# Side-chain swaps in a nanobody against a peptidylprolyl isomerase

The target is a mammalian peptidylprolyl isomerase of the FKBP family.

Target sequence: MGVQVETISPGDGRTFPKRGQTCVVHYTGMLEDGKKFDSSRDRNKPFKFMLGKQEVIRGWEEGVAQMSVGQRAKLTISPDYAYGATGHPGIIPPNATLVFDVELLKLE

Starting nanobody: QLQLVESGGGLVQAGGSMRLSCAASGTITYWPMGWHRQAPGKQRELVAKIIGGSTTYDDSVKGRFTISRDNTKNTVYLQMNSLKVEDTAVYYCAAKNPVDRRGPYWGQGTQVTVSS

This is the structural model for those sequences.
Amino acid sequence: MGVQVETISPGDGRTFPKRGQTCVVHYTGMLEDGKKFDSSRDRNKPFKFMLGKQEVIRGWEEGVAQMSVGQRAKLTISPDYAYGATGHPGIIPPNATLVFDVELLKLE
Amino acid sequence: QLQLVESGGGLVQAGGSMRLSCAASGTITYWPMGWHRQAPGKQRELVAKIIGGSTTYDDSVKGRFTISRDNTKNTVYLQMNSLKVEDTAVYYCAAKNPVDRRGPYWGQGTQVTVSS
């Protein structure tokens, strides 16, 4: 499975992102060993993307779509749903499994 | 939307030095940052890149240019020494949000003109 979603805090259980909606999230991205490589919380500014437009990695497309508004979840994303064999030089090694703490704040 | 504003460009004689600054409108601590340049009639090319603590330079500027960052000021610098006429270009700052596939954020550029 390319992305595993584990709830940290529940959402409303009713309002799920649909293709074409803008997801407003806070996130922290980590390597499997817990090393942080990115965080919108450190920027104190939520990140926005439109679902279904491939604006983010595939693990986010499929993972965030399973979350309801207000939910905070741990997304564990296999390399083929993230940066694959190439990685992101200097930040994410090749074939890295990534862990994201994502909170779906609202839909627009 | 993140905004990048370059400054520090201008006219300088060959052999001189100049420091460019790129101020970001938000925290960019973990983001790959880079300087690119575009000379008249040429395509935009990478000059220097900084990712975490690692720096990378185009061969034409190695030993003369230094990229650095100050995360407390959300600012990236390009120190340019031993300037040559061929360094004349518009210099652009770029920032890449690691999770955002829509491509890098670009500044509007600052002109550097090196005269002989």
């Amino acid at each position: 499975m390319g992305v595993q979603v584990e709830t940290i805090s529940p959402g409303d259980g009713r309002t799920f992102p649909k293709r074409g909606q803008t997801c407003v999230v806070h996130y922290t991205g980590m390597l499997e060993d817990g090393k942080k490589f990115d965080s919108s919380r450190d920027r104190n500014k939520p990140f926005k993307f439109m679902l279904g437009k491939q604006e983010v990695i595939r693990g986010w497309e499929e993972g965030v779509a399973q979350m309801s508004v207000g939910q905070r979840a741990k997304l564990t994303i296999s390399p083929d749903y993230a940066y694959g064999a190439t990685g992101h030089p200097g930040i994410i090694p090749p074939n890295a499994t990534l862990v994201f703490d994502v909170e779906l704040l609202k839909l627009e | 939307q993140l905004q990048l504003v370059e400054s520090g460009g201008g006219l300088v004689q060959a052999g001189g030095s100049m420091r460019l600054s790129c101020a970001a409108s938000g925290t960019i601590t973990y983001w790959p940052m880079g300087w690119h340049r575009q000379a008249p009639g040429k395509q935009r090319e990478l000059v220097a890149k900084i990712i975490g603590g690692s720096t990378t330079y185009d061969d034409s500027v190695k030993g003369r240019f230094t990229i650095s960052r100050d995360n407390t000021k959300n600012t990236v610098y390009l120190q340019m020494n031993s300037l040559k006429v061929e360094d004349t270009a518009v210099y652009y700052c770029a920032a890449k949000n690691p999770v955002d596939r829509r491509g890098p954020y670009w500044g509007q550029g600052t002109q550097v003109t090196v005269s002989s």

The site on the target is a hydrophobic pocket lined by Y27, F47, V56, I57, W60, Y83 and F100. Its rim includes F37, the charged D38, R43 and E55, and a loop running from H88 to I92. The nanobody reaches into the pocket with CDR3, while CDR1 and CDR2 meet the rim. Numbering is sequential along each chain and follows no antibody scheme.

All structures and outcomes here come from computation, not from measurement. Each variant is built on the best design so far, called the baseline, and compared with it.

## 1. V99→L

Binder V99, in CDR3, sits in the pocket against target Y27, F47 and F100. With V99→L, the predicted hold on the target is essentially unchanged, and valine stays.

Leucine reaches target I57 and W60 and makes a backbone hydrogen bond to Y83, but leaves F47. Binder N97 also gains a hydrogen bond to target Y27. The gains and the loss may offset each other.

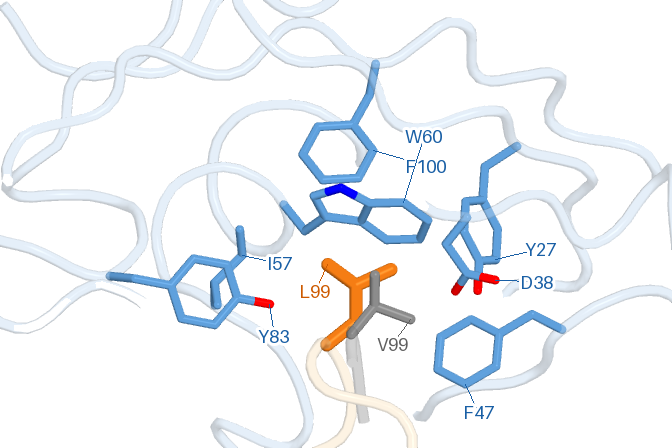
V99→L, with the old side chain gray, the new one orange, and target residues including Y27, F47 and W60 blue. Here and below, any dashes link polar atoms that lie close in one sampled model; the text counts only contacts that most of the models share.

## 2. Y30→N + P98→F + R101→Y

Binder Y30, in CDR1, rests on target F37, and the backbone of binder P98 hydrogen-bonds to target Y83. Binder R101 lies along target E55, V56 and I57, bonding to E55 backbone to backbone. The computed result is weaker binding, so the baseline stands.

The variant has no reliable pose. Two new aromatic rings may crowd CDR3, but the swaps cannot be judged separately.

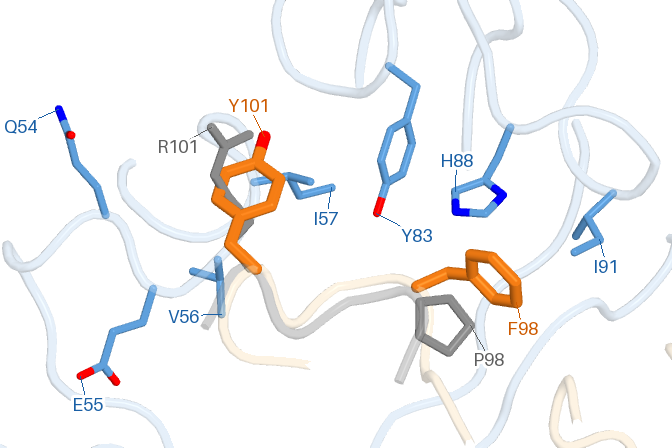
P98→F and R101→Y beside target E55, V56, Y83 and H88.

## 3. Y30→M + N97→Q + D100→E

Binder Y30 contacts target F37. In CDR3, D100 leans on target F47, while binder N97 only grazes target Y27, D38, R43 and F47. Together, the swaps are predicted to make the binder less potent at binding, and none is kept.

No dependable geometry emerges. Both CDR3 swaps preserve their chemistry while adding a methylene, so length may matter, although methionine could also be responsible.

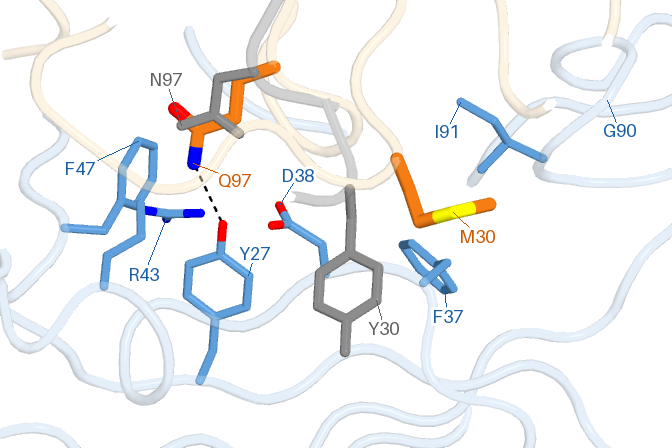
Y30→M and N97→Q near target Y27, F37, D38 and R43.

## 4. Y30→N

This swap alone replaces the binder ring resting on target F37 with a small amide. The variant shows no gain and no loss in predicted binding, and Y30 remains.

Binder N30 leaves target F37 and merely brushes I91. The aromatic contact therefore appears dispensable, and this swap by itself is unlikely to explain variant 2.

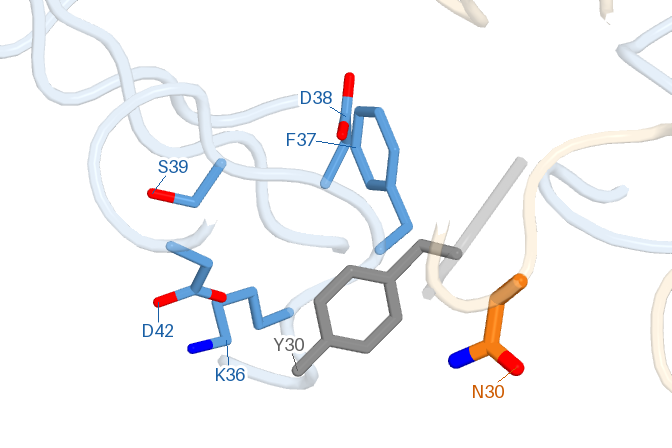
Y30→N beside target K36, F37 and D38.

## 5. R101→L

Binder R101 runs along target E55, V56 and I57, and leucine shortens the side chain and removes its charge. Predicted binding improves, making this variant the baseline.

L101 keeps the same neighbors and the backbone hydrogen bond with target E55, so the contacts alone do not explain the gain. A compact nonpolar group plausibly suits target V56 and I57 better, and avoids the cost of partly burying a charge.

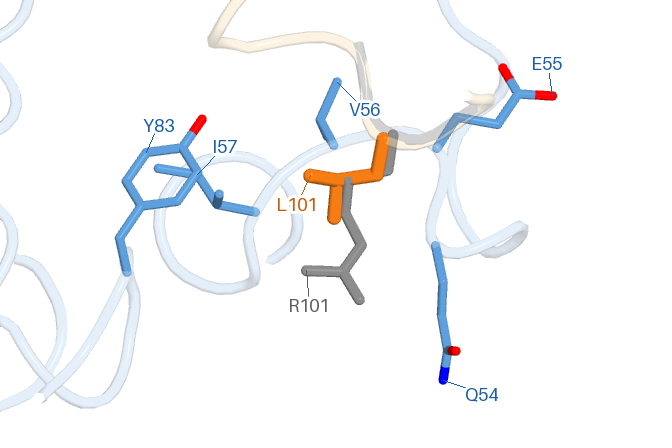
R101→L alongside target E55, V56 and I57.

## 6. P98→L + D100→L + L101→D

In this baseline, binder P98 touches target F37 and bonds to Y83. Binder D100 meets target F47, and binder L101 covers target E55 through I57. With these swaps, the binder is expected to hold the target far less firmly, and they are discarded.

The binder cannot be placed with confidence. Likely contributors are an aspartate beside acidic target E55 and the loss of proline's rigidity, though neither is isolated.

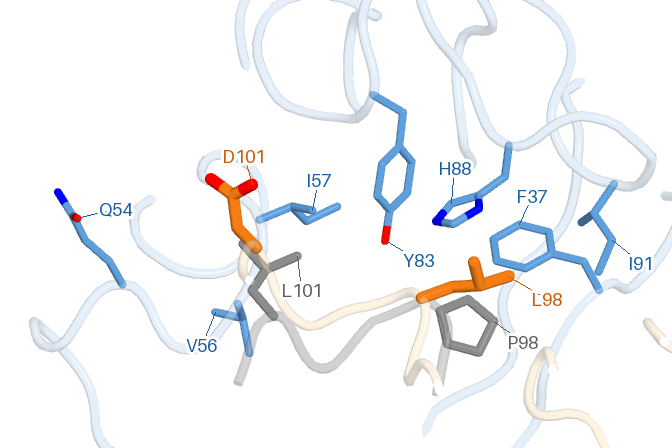
P98→L and L101→D with target F37, V56, I57 and Y83.

## 7. V99→M

Binder V99 now contacts target Y27, F47, W60 and F100. With the longer, flexible methionine, the modelled hold is about the same, so valine is retained.

M99 trades target F47 for I57. Elsewhere, binder P32 loses target H88 and binder P98 loses target F37. As with leucine, a larger hydrophobic residue seems to redistribute contacts without net benefit.

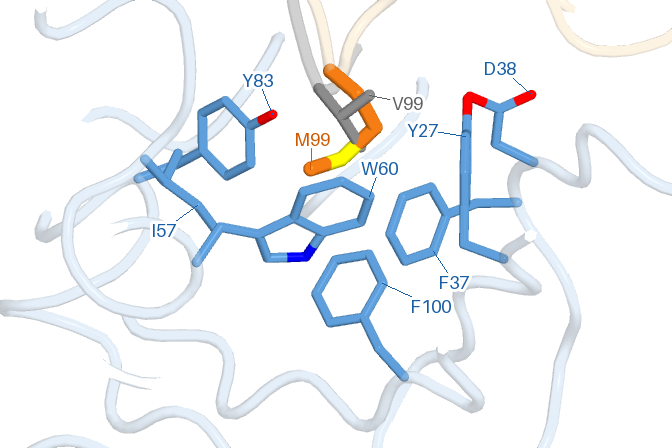
V99→M among target Y27, I57, W60 and F100.

## 8. L101→I

Binder L101 lies against target E55, V56 and I57, and isoleucine moves its branch point next to the backbone. Computed binding is much weaker, and the baseline keeps leucine.

No trustworthy pose is available. Branching so near the main chain might disturb the backbone bond to target E55, at least with the surrounding binder sequence as it stands.

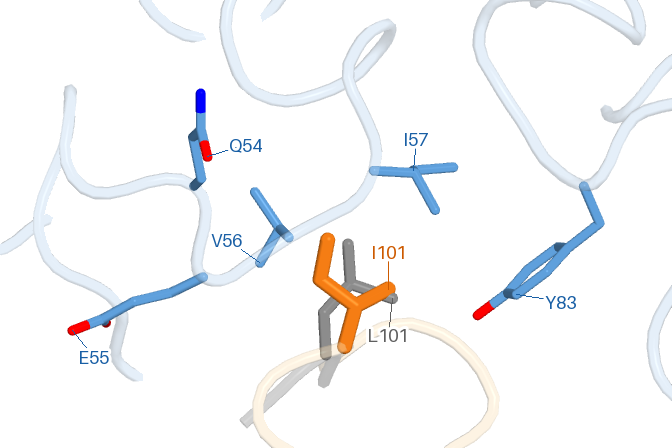
L101→I next to target E55, V56, I57 and Y83.

## 9. Y30→N

The swap from variant 4 recurs with L101 in place, where binder Y30 touches target K36 as well as F37. It is predicted to render the binder more potent at binding, and N30 joins the baseline.

Asparagine again only skims target I91, so no new contact accounts for the gain. Removing the ring may let the binder settle better. The same swap was neutral alongside R101, which suggests that its value depends on the rest of the interface.

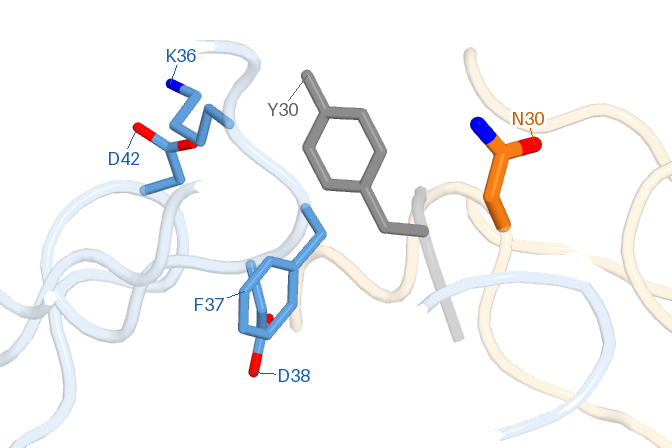
Y30→N near target K36, F37, D38 and D42.

## 10. L101→H

Histidine puts a polar ring where binder L101 meets target E55, V56 and I57. The variant is dropped, as it is predicted to bind far worse.

Its placement is uncertain. The imidazole is probably a poor match, in both shape and polarity, for the aliphatic surface that leucine covers.

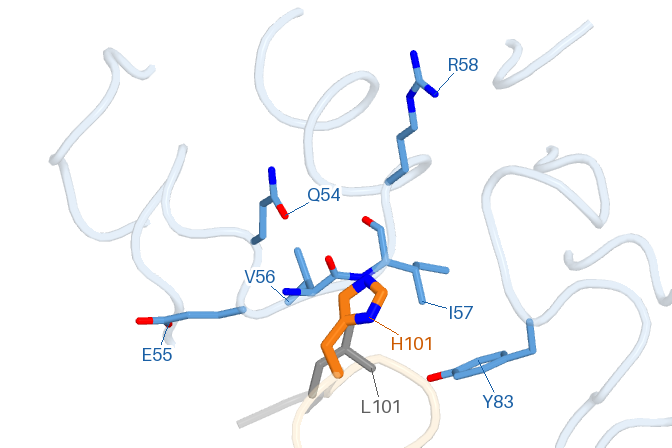
L101→H beside target E55, V56, I57 and R58.

## 11. L101→F

Phenylalanine replaces binder L101 on the same stretch of target, E55 through I57, keeping the position nonpolar while enlarging it. Predicted binding deteriorates sharply, and leucine stays.

Again there is no reliable pose. Taken with histidine, the result suggests that rigid rings fit poorly here and that hydrophobicity alone is insufficient.

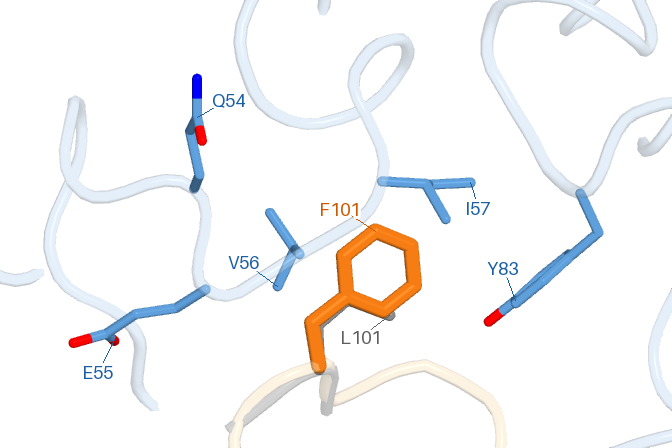
L101→F beside target Q54, V56, I57 and Y83.

## 12. N97→S + L101→I + P104→D

All three swaps fall in CDR3. Binder N97 lightly touches target Y27, D38, R43 and F47, binder L101 covers target E55 through I57, and binder P104 has no persistent contact. The modelled binder holds the target more firmly, and all three are carried forward.

S97 makes a backbone hydrogen bond to target H88. I101 retains leucine's contacts and adds target Q54 and Y83. D104 still has no steady partner, and binder W31 loses target R43. Since isoleucine fared badly in variant 8, the accompanying swaps or the earlier Y30→N may help the loop accommodate it, but no single swap can take the credit.

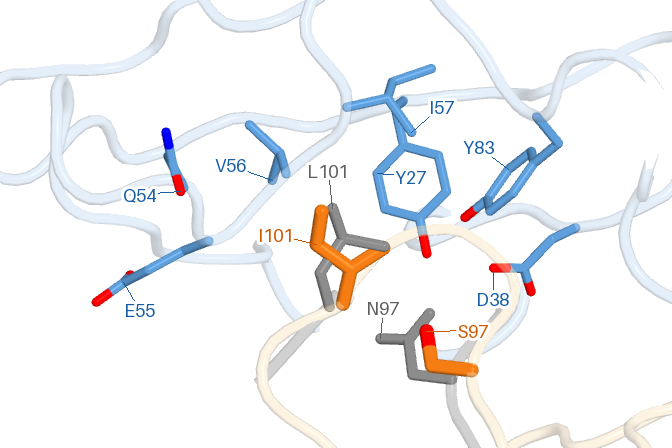
L101→I and N97→S with target Y27, D38, E55 and Y83.

## 13. I51→L + P98→N + I101→P

Binder I51, in CDR2, touches target P89. Binder P98 nestles among target F37, D38, H88 and I91 and bonds to Y83, while binder I101 pairs with the backbone of target E55. With these swaps, the predicted hold loosens greatly, and the baseline is unchanged.

The new contacts are unresolved. Proline lacks an amide hydrogen and could break the pairing with target E55, while asparagine may give up the snug fit of binder P98.

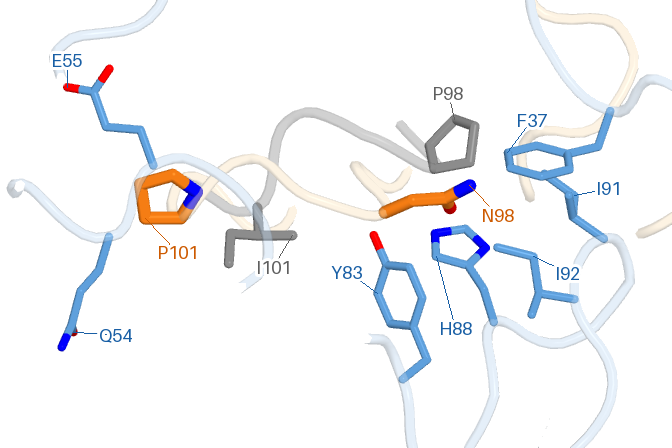
I101→P and P98→N, laid onto the earlier design's pose, with target F37, E55, Y83 and H88.

## 14. P32→L + I51→G + D100→R

Binder P32, in CDR1, sits against target H88 and I91, while binder I51 and D100 meet target P89 and F47, respectively. The computation gives much weaker binding, and the set is rejected.

Without a credible pose, the cause remains open. The first two swaps could undermine contact with the target's rim loop, and the third reverses a charge near target K48.

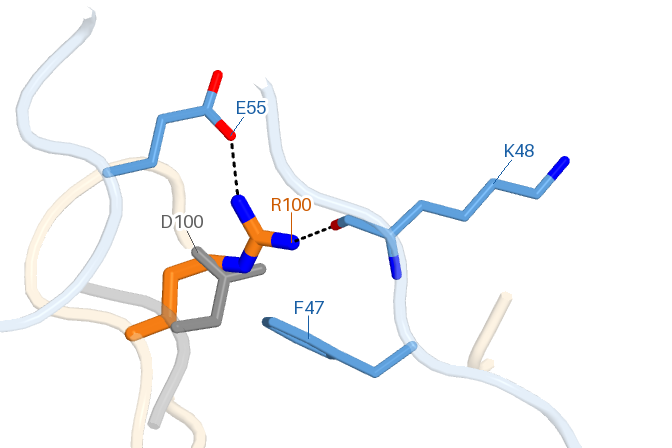
D100→R near target F47, K48 and E55.

## 15. I101→L

Binder I101, which touches target Q54 through I57 and Y83, reverts to leucine while S97 and D104 remain. The swap is expected to make the binder more potent at binding, and the variant becomes the baseline.

L101 gives up target Q54 but keeps the other contacts, including the E55 backbone bond, so shape probably matters more than reach. The result also implies that the gain in variant 12 comes from N97→S, P104→D or both.

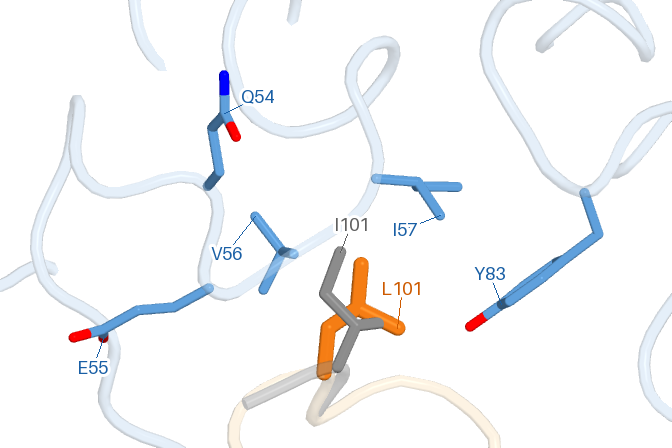
I101→L alongside target Q54, E55, I57 and Y83.

## 16. I51→V

Valine trims one carbon from binder I51, which rests on target P89. The variant brings neither gain nor loss in computed binding, and isoleucine stays.

V51 still reaches target P89, so the extra carbon appears unimportant at this peripheral contact.

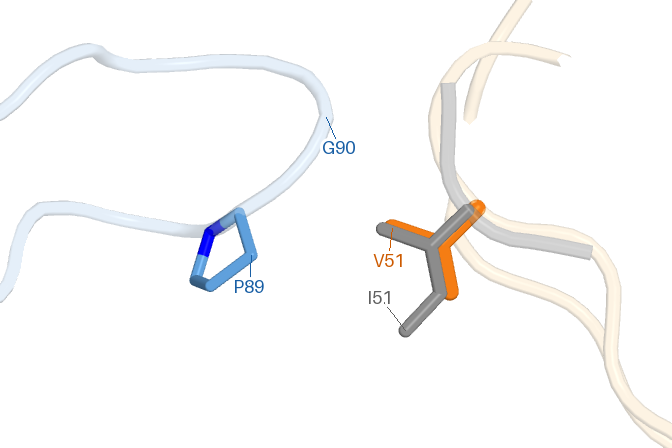
I51→V next to target P89 and G90.

## 17. N30→Y + W31→Y + L101→R

Binder N30 grazes target G90 and I91, binder W31 lies against target D38 and hydrogen-bonds to it, and binder L101 covers target E55 through I57 and Y83. Predicted binding deteriorates greatly, and the baseline stands.

No pose is well defined. Two swaps undo earlier gains, and losing the indole may weaken the link to target D38, though that swap is never tested alone.

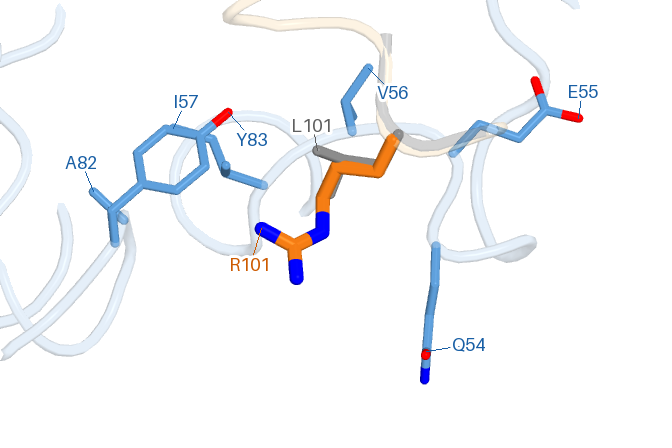
L101→R with target E55, V56, I57 and Y83.

## 18. R102→N

Binder R102, in CDR3, forms a salt bridge with target E55 and a hydrogen bond to the backbone of target K48. With asparagine, the binder is predicted to hold the target less firmly, so arginine is retained.

N102 still touches target E55 but makes neither polar link, and binder S97 loses its bond to target H88. Arginine's length and positive charge probably both contribute.

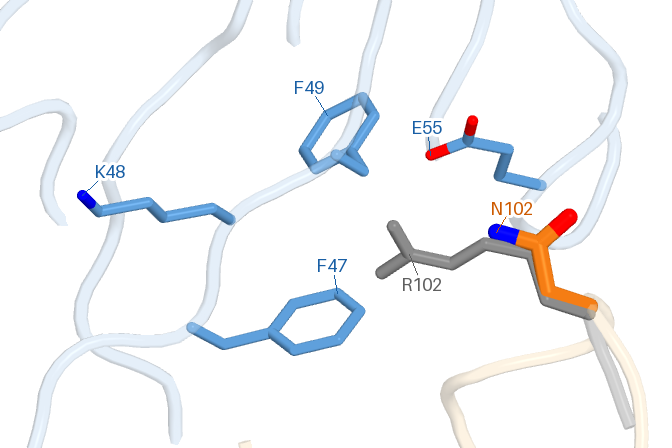
R102→N near target F47, K48 and E55.

## 19. G26→V + V99→T + D100→G

Binder G26, in CDR1, has only a glancing contact with target R43. Binder V99 sits among target Y27, F47 and F100, and binder D100 also leans on F47. With these swaps, the modelled hold loosens markedly, and none is adopted.

The bound arrangement is uncertain. A hydroxyl in the aromatic pocket, a more flexible CDR3 or added bulk in CDR1 could each be responsible.

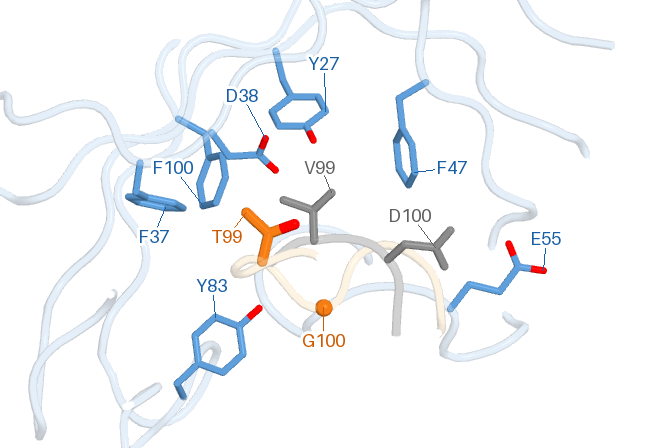
V99→T and D100→G among target Y27, F47, Y83 and F100.

## The final design and what the target favors

The best design is variant 15, which carries Y30→N + N97→S + R101→L + P104→D. It is predicted to bind far better than the starting nanobody, with moderate confidence in the modelled interface.

Final sequence: QLQLVESGGGLVQAGGSMRLSCAASGTITNWPMGWHRQAPGKQRELVAKIIGGSTTYDDSVKGRFTISRDNTKNTVYLQMNSLKVEDTAVYYCAAKSPVDLRGDYWGQGTQVTVSS

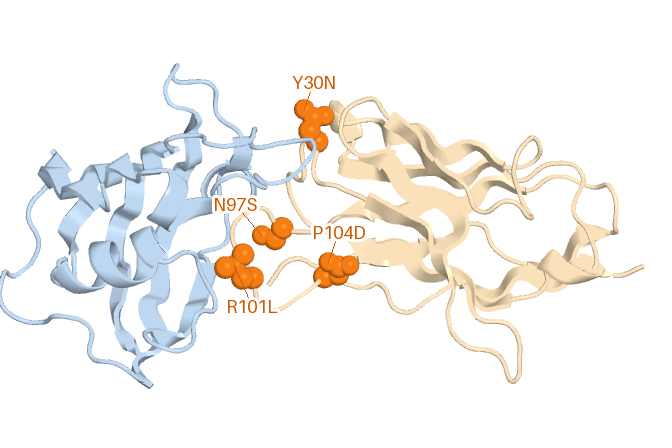
The final complex, with the target pale blue, the binder pale orange and side chains that differ from the start as orange spheres.

CDR3 carries most of the interface. The predictions favor a nonpolar side chain at binder position 99, in the aromatic pocket, where valine suffices and leucine or methionine adds nothing evident. At 101 they favor leucine, lying on target V56, I57 and Y83 with its backbone paired to E55. At 102 they favor arginine, which links target E55 and K48. Binder S97 and D104 are supported only as a pair.

Around these positions, binder P98 bonds to target Y83, D100 rests on target F47, W31 bonds to target D38, and P32 meets target H88 and I91. Keeping them is consistent with the predictions, although they were changed only in combinations. Binder T27 engages target D42 and R43, and binder K96 touches target H88, but neither was varied. At the edge, a small asparagine is preferred to tyrosine at binder position 30 once L101 is present, and position 51 accepts isoleucine or valine.

The predictions argue against rings, charges or branching next to the backbone at binder position 101, and against trading the long cation at 102 for a short amide.